Minibinder variants against 30S ribosomal protein S17

The target is 30S ribosomal protein S17 from a Thermoproteota archaeon, or possibly one domain of it: MSSAERPKYEVKVIRLERAVRTRKEVKEKVKEMLGSSVVRKFSKDAVDCPVLGKRVSFVECYVCPNFIRRFKGVVHCRGEPISSSEE

The starting minibinder is: SLLFAKRIARILFRAHARAMAKGKLSAKEIGKEHGRFVLKNIRPKMSDREFYILKLVLNAALILATDAHRKEPGNKRYRNMEAYLQTVIDILDQ

Here is the predicted structure of the unmutated complex.
Amino acid sequence: MSSAERPKYEVKVIRLERAVRTRKEVKEKVKEMLGSSVVRKFSKDAVDCPVLGKRVSFVECYVCPNFIRRFKGVVHCRGEPISSSEE
Amino acid sequence: SLLFAKRIARILFRAHARAMAKGKLSAKEIGKEHGRFVLKNIRPKMSDREFYILKLVLNAALILATDAHRKEPGNKRYRNMEAYLQTVIDILDQ
């Protein structure tokens, strides 16, 4: 049953000293859905996204269609292609 | 629609606290009961977007509980909340 949730990638969450830039549209969407405290608590977290080939904020990763879960500092990622225009 | 998903999450958090206070079931057992209840009785009344938002809210809570448990490893409340949420989310992702 849980095998259907096998990630293609397991990506370590990196905690930074300063808040990571998150696109304003994404930040506002997460704030609307989950509240500003959630955005703030995740604001210093980043992942090196293997699909996009660059570092992105965890807030952006969290609402990505590829996000399965975050557990013990690791993001489980489906790894499906993402349109660059949605980036 | 955001309000409905958030209301269900709040109900689950309160129900978890009440069931743990009774002391009859483990956090995993309670998570199985609550996850199955949601799929059977609540999911048919939720839109796909509302259900997605519910899962996002529960995942955020799991992340926070995992972080709290790591910071206070002897705190059974955080450990139990982590086990409960993980179990509920696993069932909802079936």

Every structure and binding effect described here is a computational prediction, not a measurement.

The first candidate has arginine in place of the binder's Tyr52, on helix 3. The predicted effect on binding, judged against the starting design, is a large improvement. Tyrosine only grazes the target's Val63, whereas arginine hydrogen-bonds to the backbone of target Cys64, and binder Asn59 gains a bond to the backbone of target Arg70. These bonds seem to outweigh the like charge of target Arg78 nearby. Arg52 is carried forward.

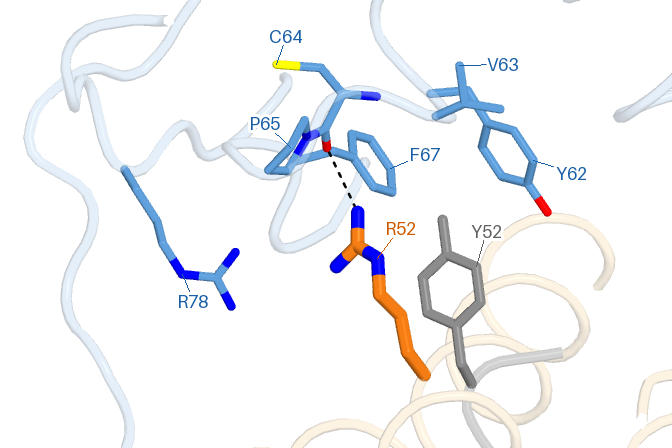
Arginine (orange) in place of Tyr52 (gray), with target residues including Val63, Cys64 and Arg78 in blue. Each close-up shows one of several predicted models, with close polar atoms joined by dashes; the text follows the consensus of the predictions, so the two can differ.

Arginine in place of the binder's Glu82, on helix 4, is predicted to weaken binding greatly. Glutamate rests against target Phe71, but the variant cannot be placed reliably, so its contacts offer no explanation. Positive charge may be unwelcome beside this basic stretch of the target. Glu82 stays.

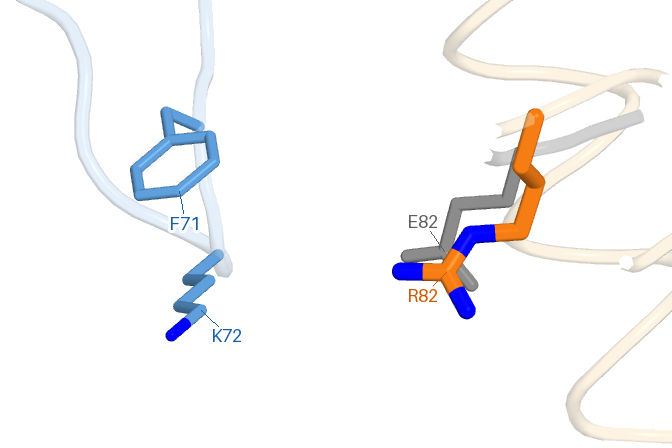
Arginine in place of Glu82, with target Phe71 and Lys72.

The variant with tryptophan in place of Leu2 and tyrosine in place of Lys6 on helix 1, plus glutamine in place of Asn59 on helix 3, shows poorer predicted binding. Tryptophan loses leucine's contact with target Met33, and tyrosine loses lysine's hydrogen bond to the backbone of target Glu32. Glutamine, one carbon longer than asparagine, gives up target Phe67 and the bond to target Arg70. Any of these losses could matter, and the candidate is dropped.

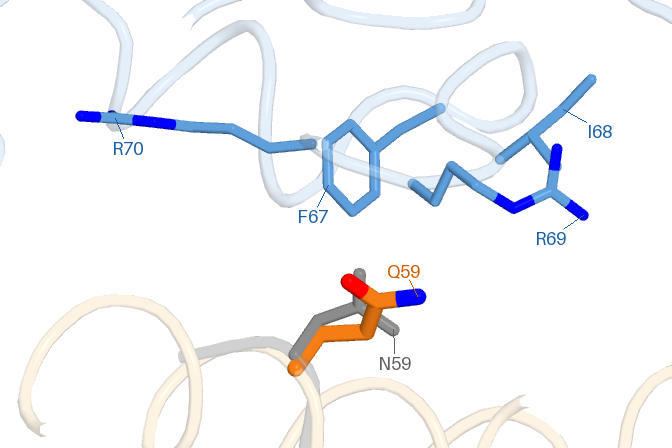
Glutamine in place of Asn59, with target Phe67, Arg69 and Arg70.

Methionine in place of Leu2, aspartate in place of Arg52 and tyrosine in place of Ile53 make predicted binding much weaker. Tyrosine sits more firmly on target Met33, but the binder's positions 2 and 52 lose steady contact, and its Asn59 no longer bonds to the target backbone. The added packing apparently cannot cover those losses. The best design so far stands.

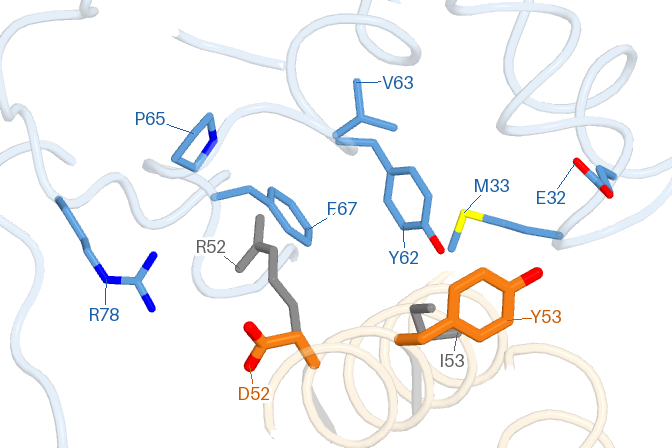
Aspartate in place of Arg52 and tyrosine in place of Ile53, with target Met33, Phe67 and Arg78.

Another candidate has glutamine in place of Arg52, tyrosine in place of Ile63 and tyrosine in place of Glu82. The computed effect on binding, against the best design so far, is a large reduction. No dependable arrangement of the complex emerges. The replaced residues all made contacts, with Ile63 on helix 3 nestled against target Phe42, Phe58 and Arg70, so no single substitution can be blamed. None is kept.

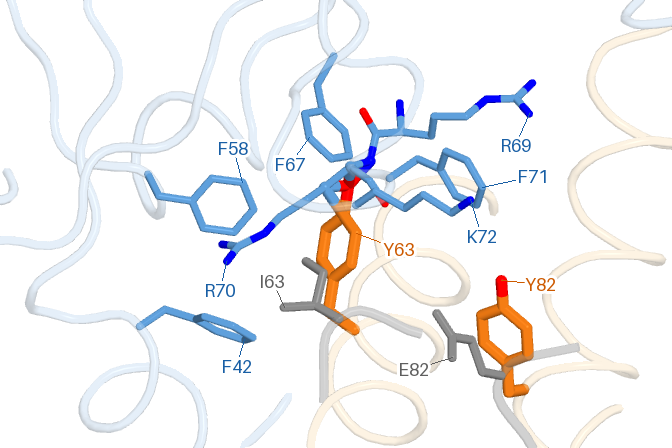
Tyrosines in place of Ile63 and Glu82, with target Phe42, Phe58 and Phe71.

Leucine in place of Val57 and alanine in place of Leu62 on helix 3, with tyrosine in place of Gln86 on helix 4, are predicted to strengthen binding. Leu57 settles on target Met33, which valine only brushed. Alanine gives up contact with target Phe71, while tyrosine still touches that ring and adds a bond to the backbone of target Arg70. Binder Asp67 also gains a salt bridge to target Arg15. This comparison cannot divide the credit, and all three are carried forward.

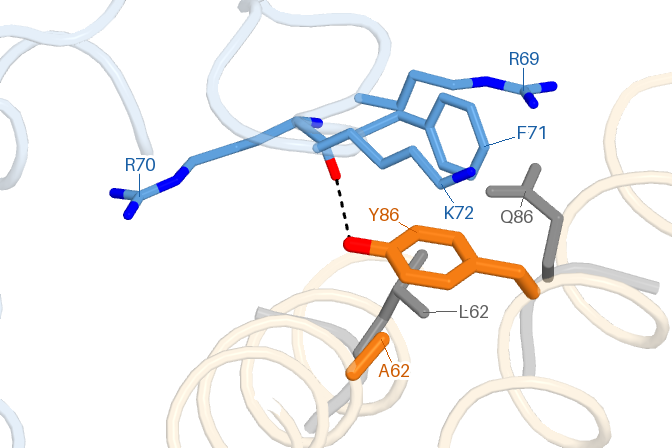
Tyrosine in place of Gln86 and alanine in place of Leu62, with target Arg70 and Phe71.

The variant with tyrosine in place of Lys6, leucine in place of Ala60 and serine in place of the terminal Gln94 shows much poorer predicted binding. Alanine, on helix 3, fits against target Leu34, Phe42 and Tyr62, whereas leucine meets target Val38 and Phe42. Binder Leu56 and Leu57 lose target Met33, and tyrosine only skims it, although serine gains target Ser3. Extra bulk at position 60 may displace the helix. The candidate is dropped.

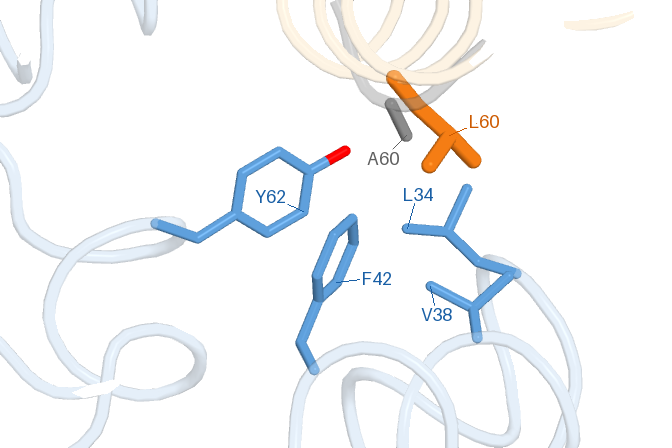
Leucine in place of Ala60, with target Leu34, Val38, Phe42 and Tyr62.

Valine in place of Leu2, phenylalanine in place of Ile63 and asparagine in place of Asp67 make modelled binding much weaker. Phenylalanine keeps isoleucine's partners and adds target Tyr62, but the shorter valine hardly reaches target Glu32 and Met33, and neutral asparagine cannot form the salt bridge to target Arg15. Binder Asn59 also loses its backbone partner. The losses probably outweigh the extra ring contact, and nothing is kept.

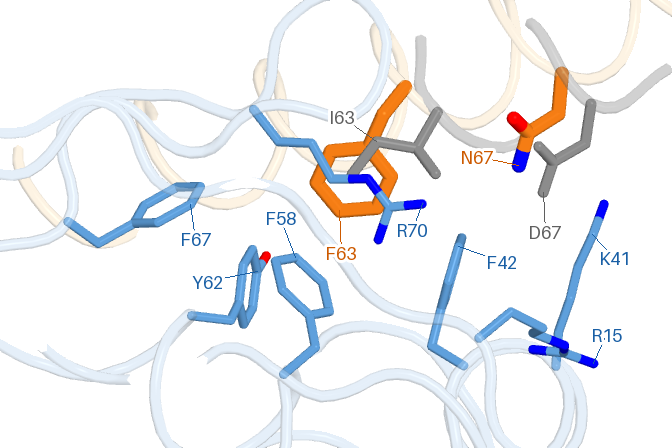
Phenylalanine in place of Ile63 and asparagine in place of Asp67, with target Arg15, Phe42, Phe58 and Tyr62.

The predicted effect of alanine in place of the binder's His69, on helix 3, is about neutral. Neither side chain touches the target consistently, which likely explains the indifference. His69 stays.

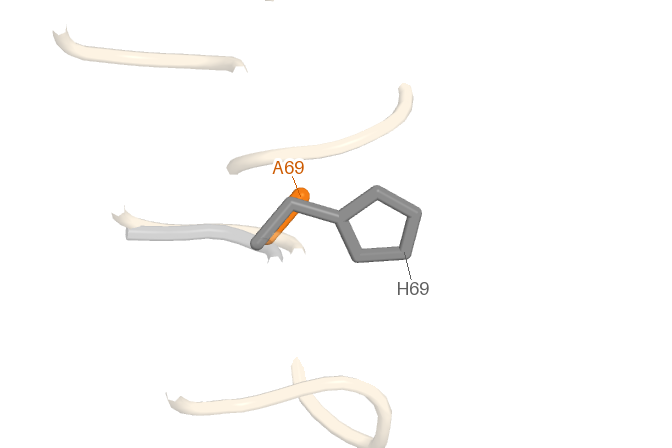
Alanine in place of His69, with no target residue close enough to draw.

Valine in place of Leu57, tryptophan in place of Ile63 and glutamate in place of the binder's Arg70, all on helix 3, are expected to weaken binding greatly. Valine lets go of target Met33, and position 70 has no lasting contact either way. Tryptophan additionally reaches target Tyr62 and Phe67, but binder Ala60 loses target Phe42 and Tyr62, suggesting that the large ring crowds out its neighbour. The candidate is set aside.

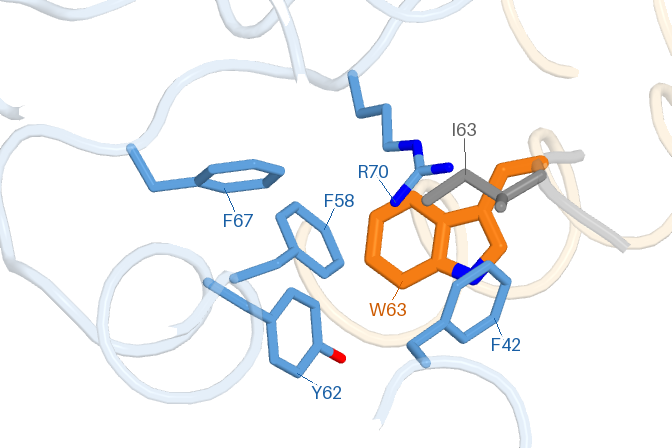
Tryptophan in place of Ile63, with target Phe42, Phe58, Tyr62 and Phe67.

The variant with glutamine back in place of Tyr86 shows essentially unchanged predicted binding. Glutamine preserves the contact with target Phe71 and the bond to the backbone of target Arg70, and adds hydrogen bonds to target Arg69. The ring thus seems dispensable, and the earlier gain more likely came from binder Leu57, Ala62 or both. The best design so far keeps Tyr86.

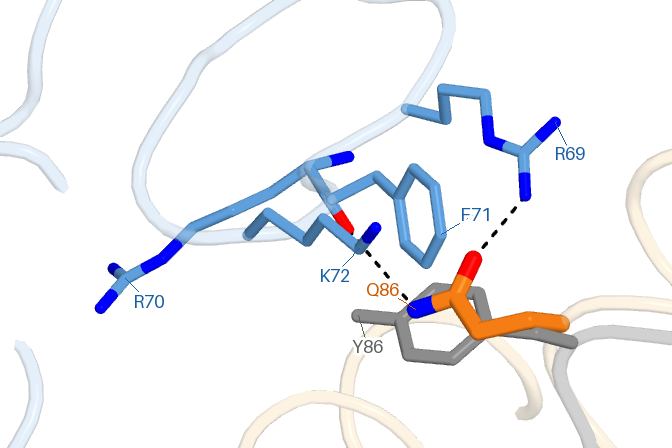
Glutamine in place of Tyr86, with target Arg69, Arg70 and Phe71.

Isoleucine in place of Leu56 and glutamine in place of Leu64 on helix 3, with serine in place of Asp93 on helix 4, make predicted binding much weaker. Isoleucine, branched closer to the backbone, keeps target Met33 and Tyr62 but loses Phe67, and binder Arg52 loses its bonds to the target backbone. Serine trades a salt bridge with target Arg69 for a backbone bond to target Glu5, while position 64 remains marginal. Both shape and charge may contribute. None is retained.

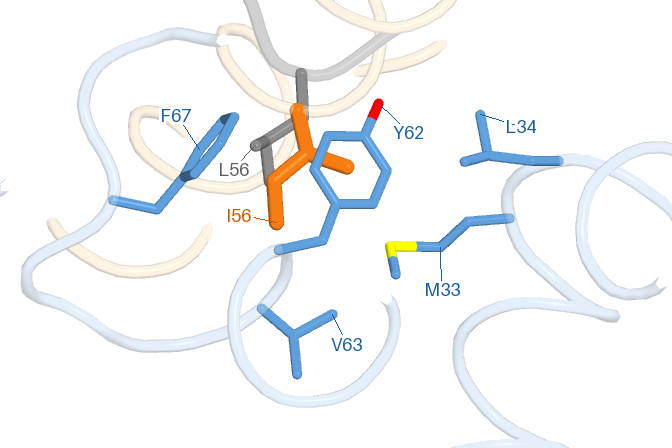
Isoleucine in place of Leu56, with target Met33, Tyr62 and Phe67.

With methionine in place of Asn59, arginine in place of Leu64 and glutamate in place of Asp90, the computed effect on binding is a large reduction. Methionine lies against target Tyr62, Phe67 and Arg69 but lacks asparagine's hydrogen bond. Arginine comes up against the likewise positive target Lys41, and glutamate loses aspartate's salt bridge to target Arg69. Helix 1 also sheds contacts, so several causes are plausible. The candidate is dropped.

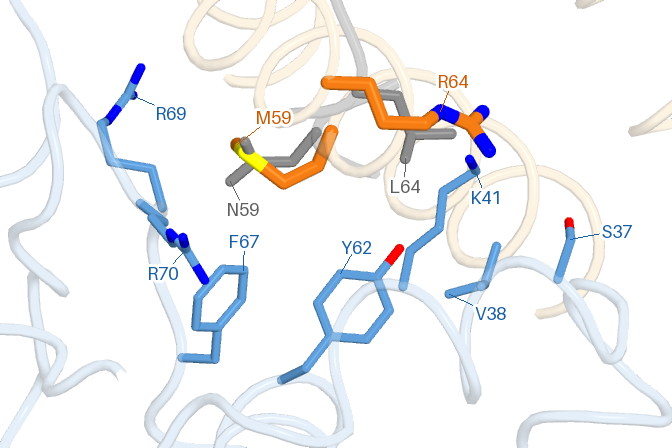
Methionine in place of Asn59 and arginine in place of Leu64, with target Lys41, Tyr62, Phe67 and Arg69.

Isoleucine in place of Lys32 on helix 2, with glutamine in place of Tyr86 and leucine in place of Asp90 on helix 4, is predicted to strengthen binding. Isoleucine finds target Met1, where lysine had no steady partner, and glutamine stays on target Phe71 without tyrosine's hydrogen bond. Leucine exchanges the salt bridge for packing against target Arg69 and Phe71, joined by binder Ile89. Covering the arginine's aliphatic stem and the nearby ring may be worth more than pairing charges, though no substitution is isolated. All three are carried forward.

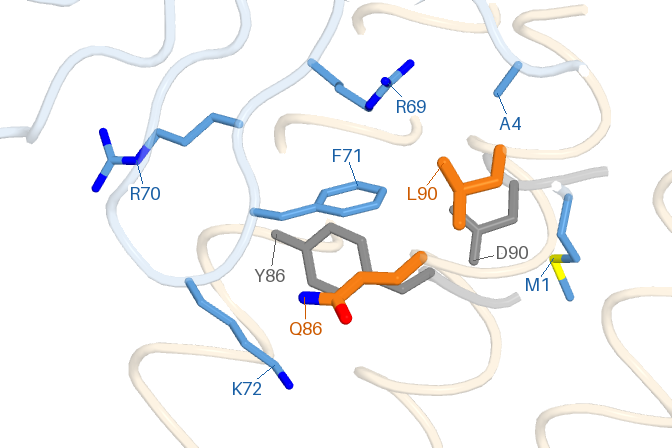
Glutamine in place of Tyr86 and leucine in place of Asp90, with target Arg69 and Phe71.

The variant with glutamate in place of Ala60, leucine in place of Asp67 and phenylalanine in place of Leu90 shows far poorer predicted binding. It has no trustworthy bound structure. Possible reasons are a charge forced into alanine's hydrophobic site and the removal of aspartate's salt bridges to target Arg15 and Lys41. The best design so far stands.

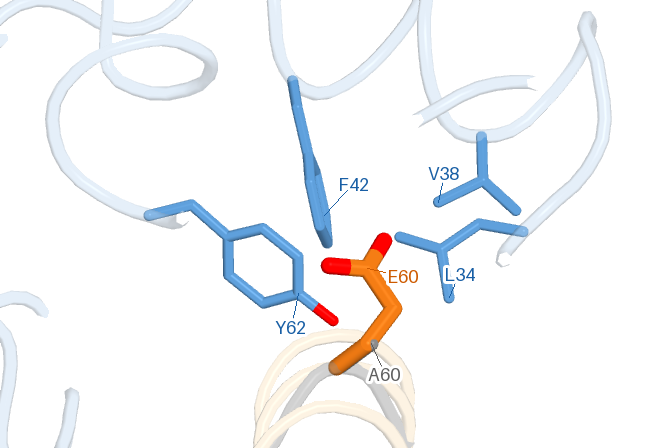
Glutamate in place of Ala60, laid onto the earlier design's pose, with target Leu34, Phe42 and Tyr62.

Lysine in place of Leu56, phenylalanine in place of Leu57 and tyrosine in place of Leu90 make modelled binding weaker. Lysine adds a bond to the backbone of target Tyr62 but loses target Phe67, and phenylalanine firms up contact with target Met33 and Leu34. Tyrosine leaves target Arg69 and Phe71 for Ala4, and binder Arg52 loses its hydrogen bonds. The losses appear to dominate, and nothing is kept.

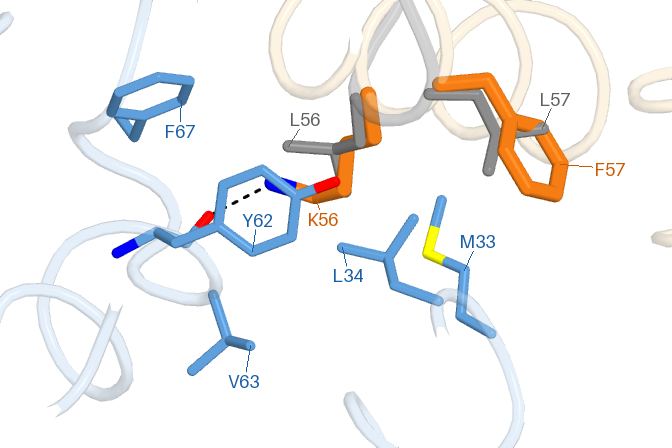
Lysine in place of Leu56 and phenylalanine in place of Leu57, with target Met33, Leu34, Tyr62 and Phe67.

The predicted effect of tyrosine alone in place of Lys6 is about neutral. Packing against target Met33 gives way to a hydrogen bond with its backbone, while binder Leu57 gains that methionine and binder Leu2 loses target Glu32. The earlier declines involving this tyrosine therefore probably arose from the accompanying substitutions. Lys6 stays.

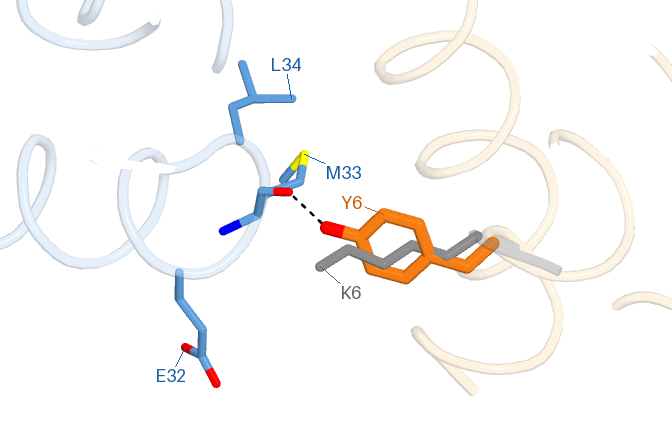
Tyrosine in place of Lys6, with target Glu32, Met33 and Leu34.

The best design overall ranks far above the start, has a confidently predicted interface, and differs by Ile32, Arg52, Leu57, Ala62 and Leu90: SLLFAKRIARILFRAHARAMAKGKLSAKEIGIEHGRFVLKNIRPKMSDREFRILKLLLNAAAILATDAHRKEPGNKRYRNMEAYLQTVILILDQ

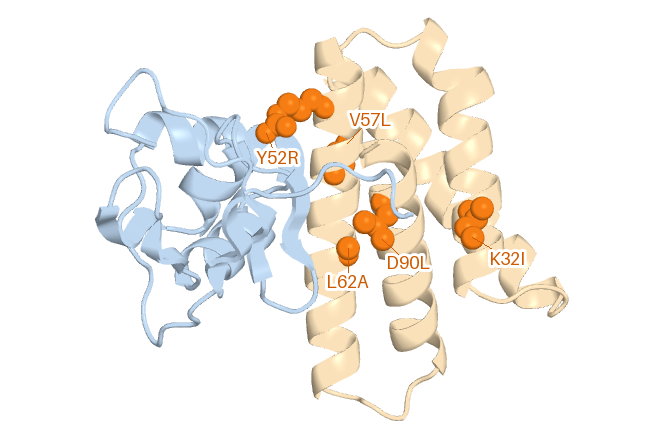
The final complex, with the target pale blue, the binder pale orange and side chains that differ from the start as orange spheres.

The predictions favor an interface carried by binder helix 3. The clearest evidence is for arginine at 52, bonding to the backbone of target Cys64 and Phe67. The other preferences rest mostly on combined substitutions. They point to leucine at 56, a small alanine at 60 and isoleucine at 63 against the target's hydrophobic surface of Met33, Leu34, Phe42, Phe58 and Tyr62. Alongside, they favor asparagine at 59 for the backbone of target Arg70, and aspartate at 67 for target Arg15 and Lys41. On the flanks, binder Leu2 suits target Met33, binder Ile32 suits target Met1, and binder Ile89 and Leu90 give nonpolar cover to target Arg69 and Phe71.

The predictions tolerate tyrosine at binder position 6, alanine at 69, and glutamine or tyrosine at 86. They disfavor arginine at 82, and combinations that put bulk or charge at 60, place an aromatic ring at 63 or 90, replace Leu2 or Leu56, or remove the polar contacts at 52, 59 and 67.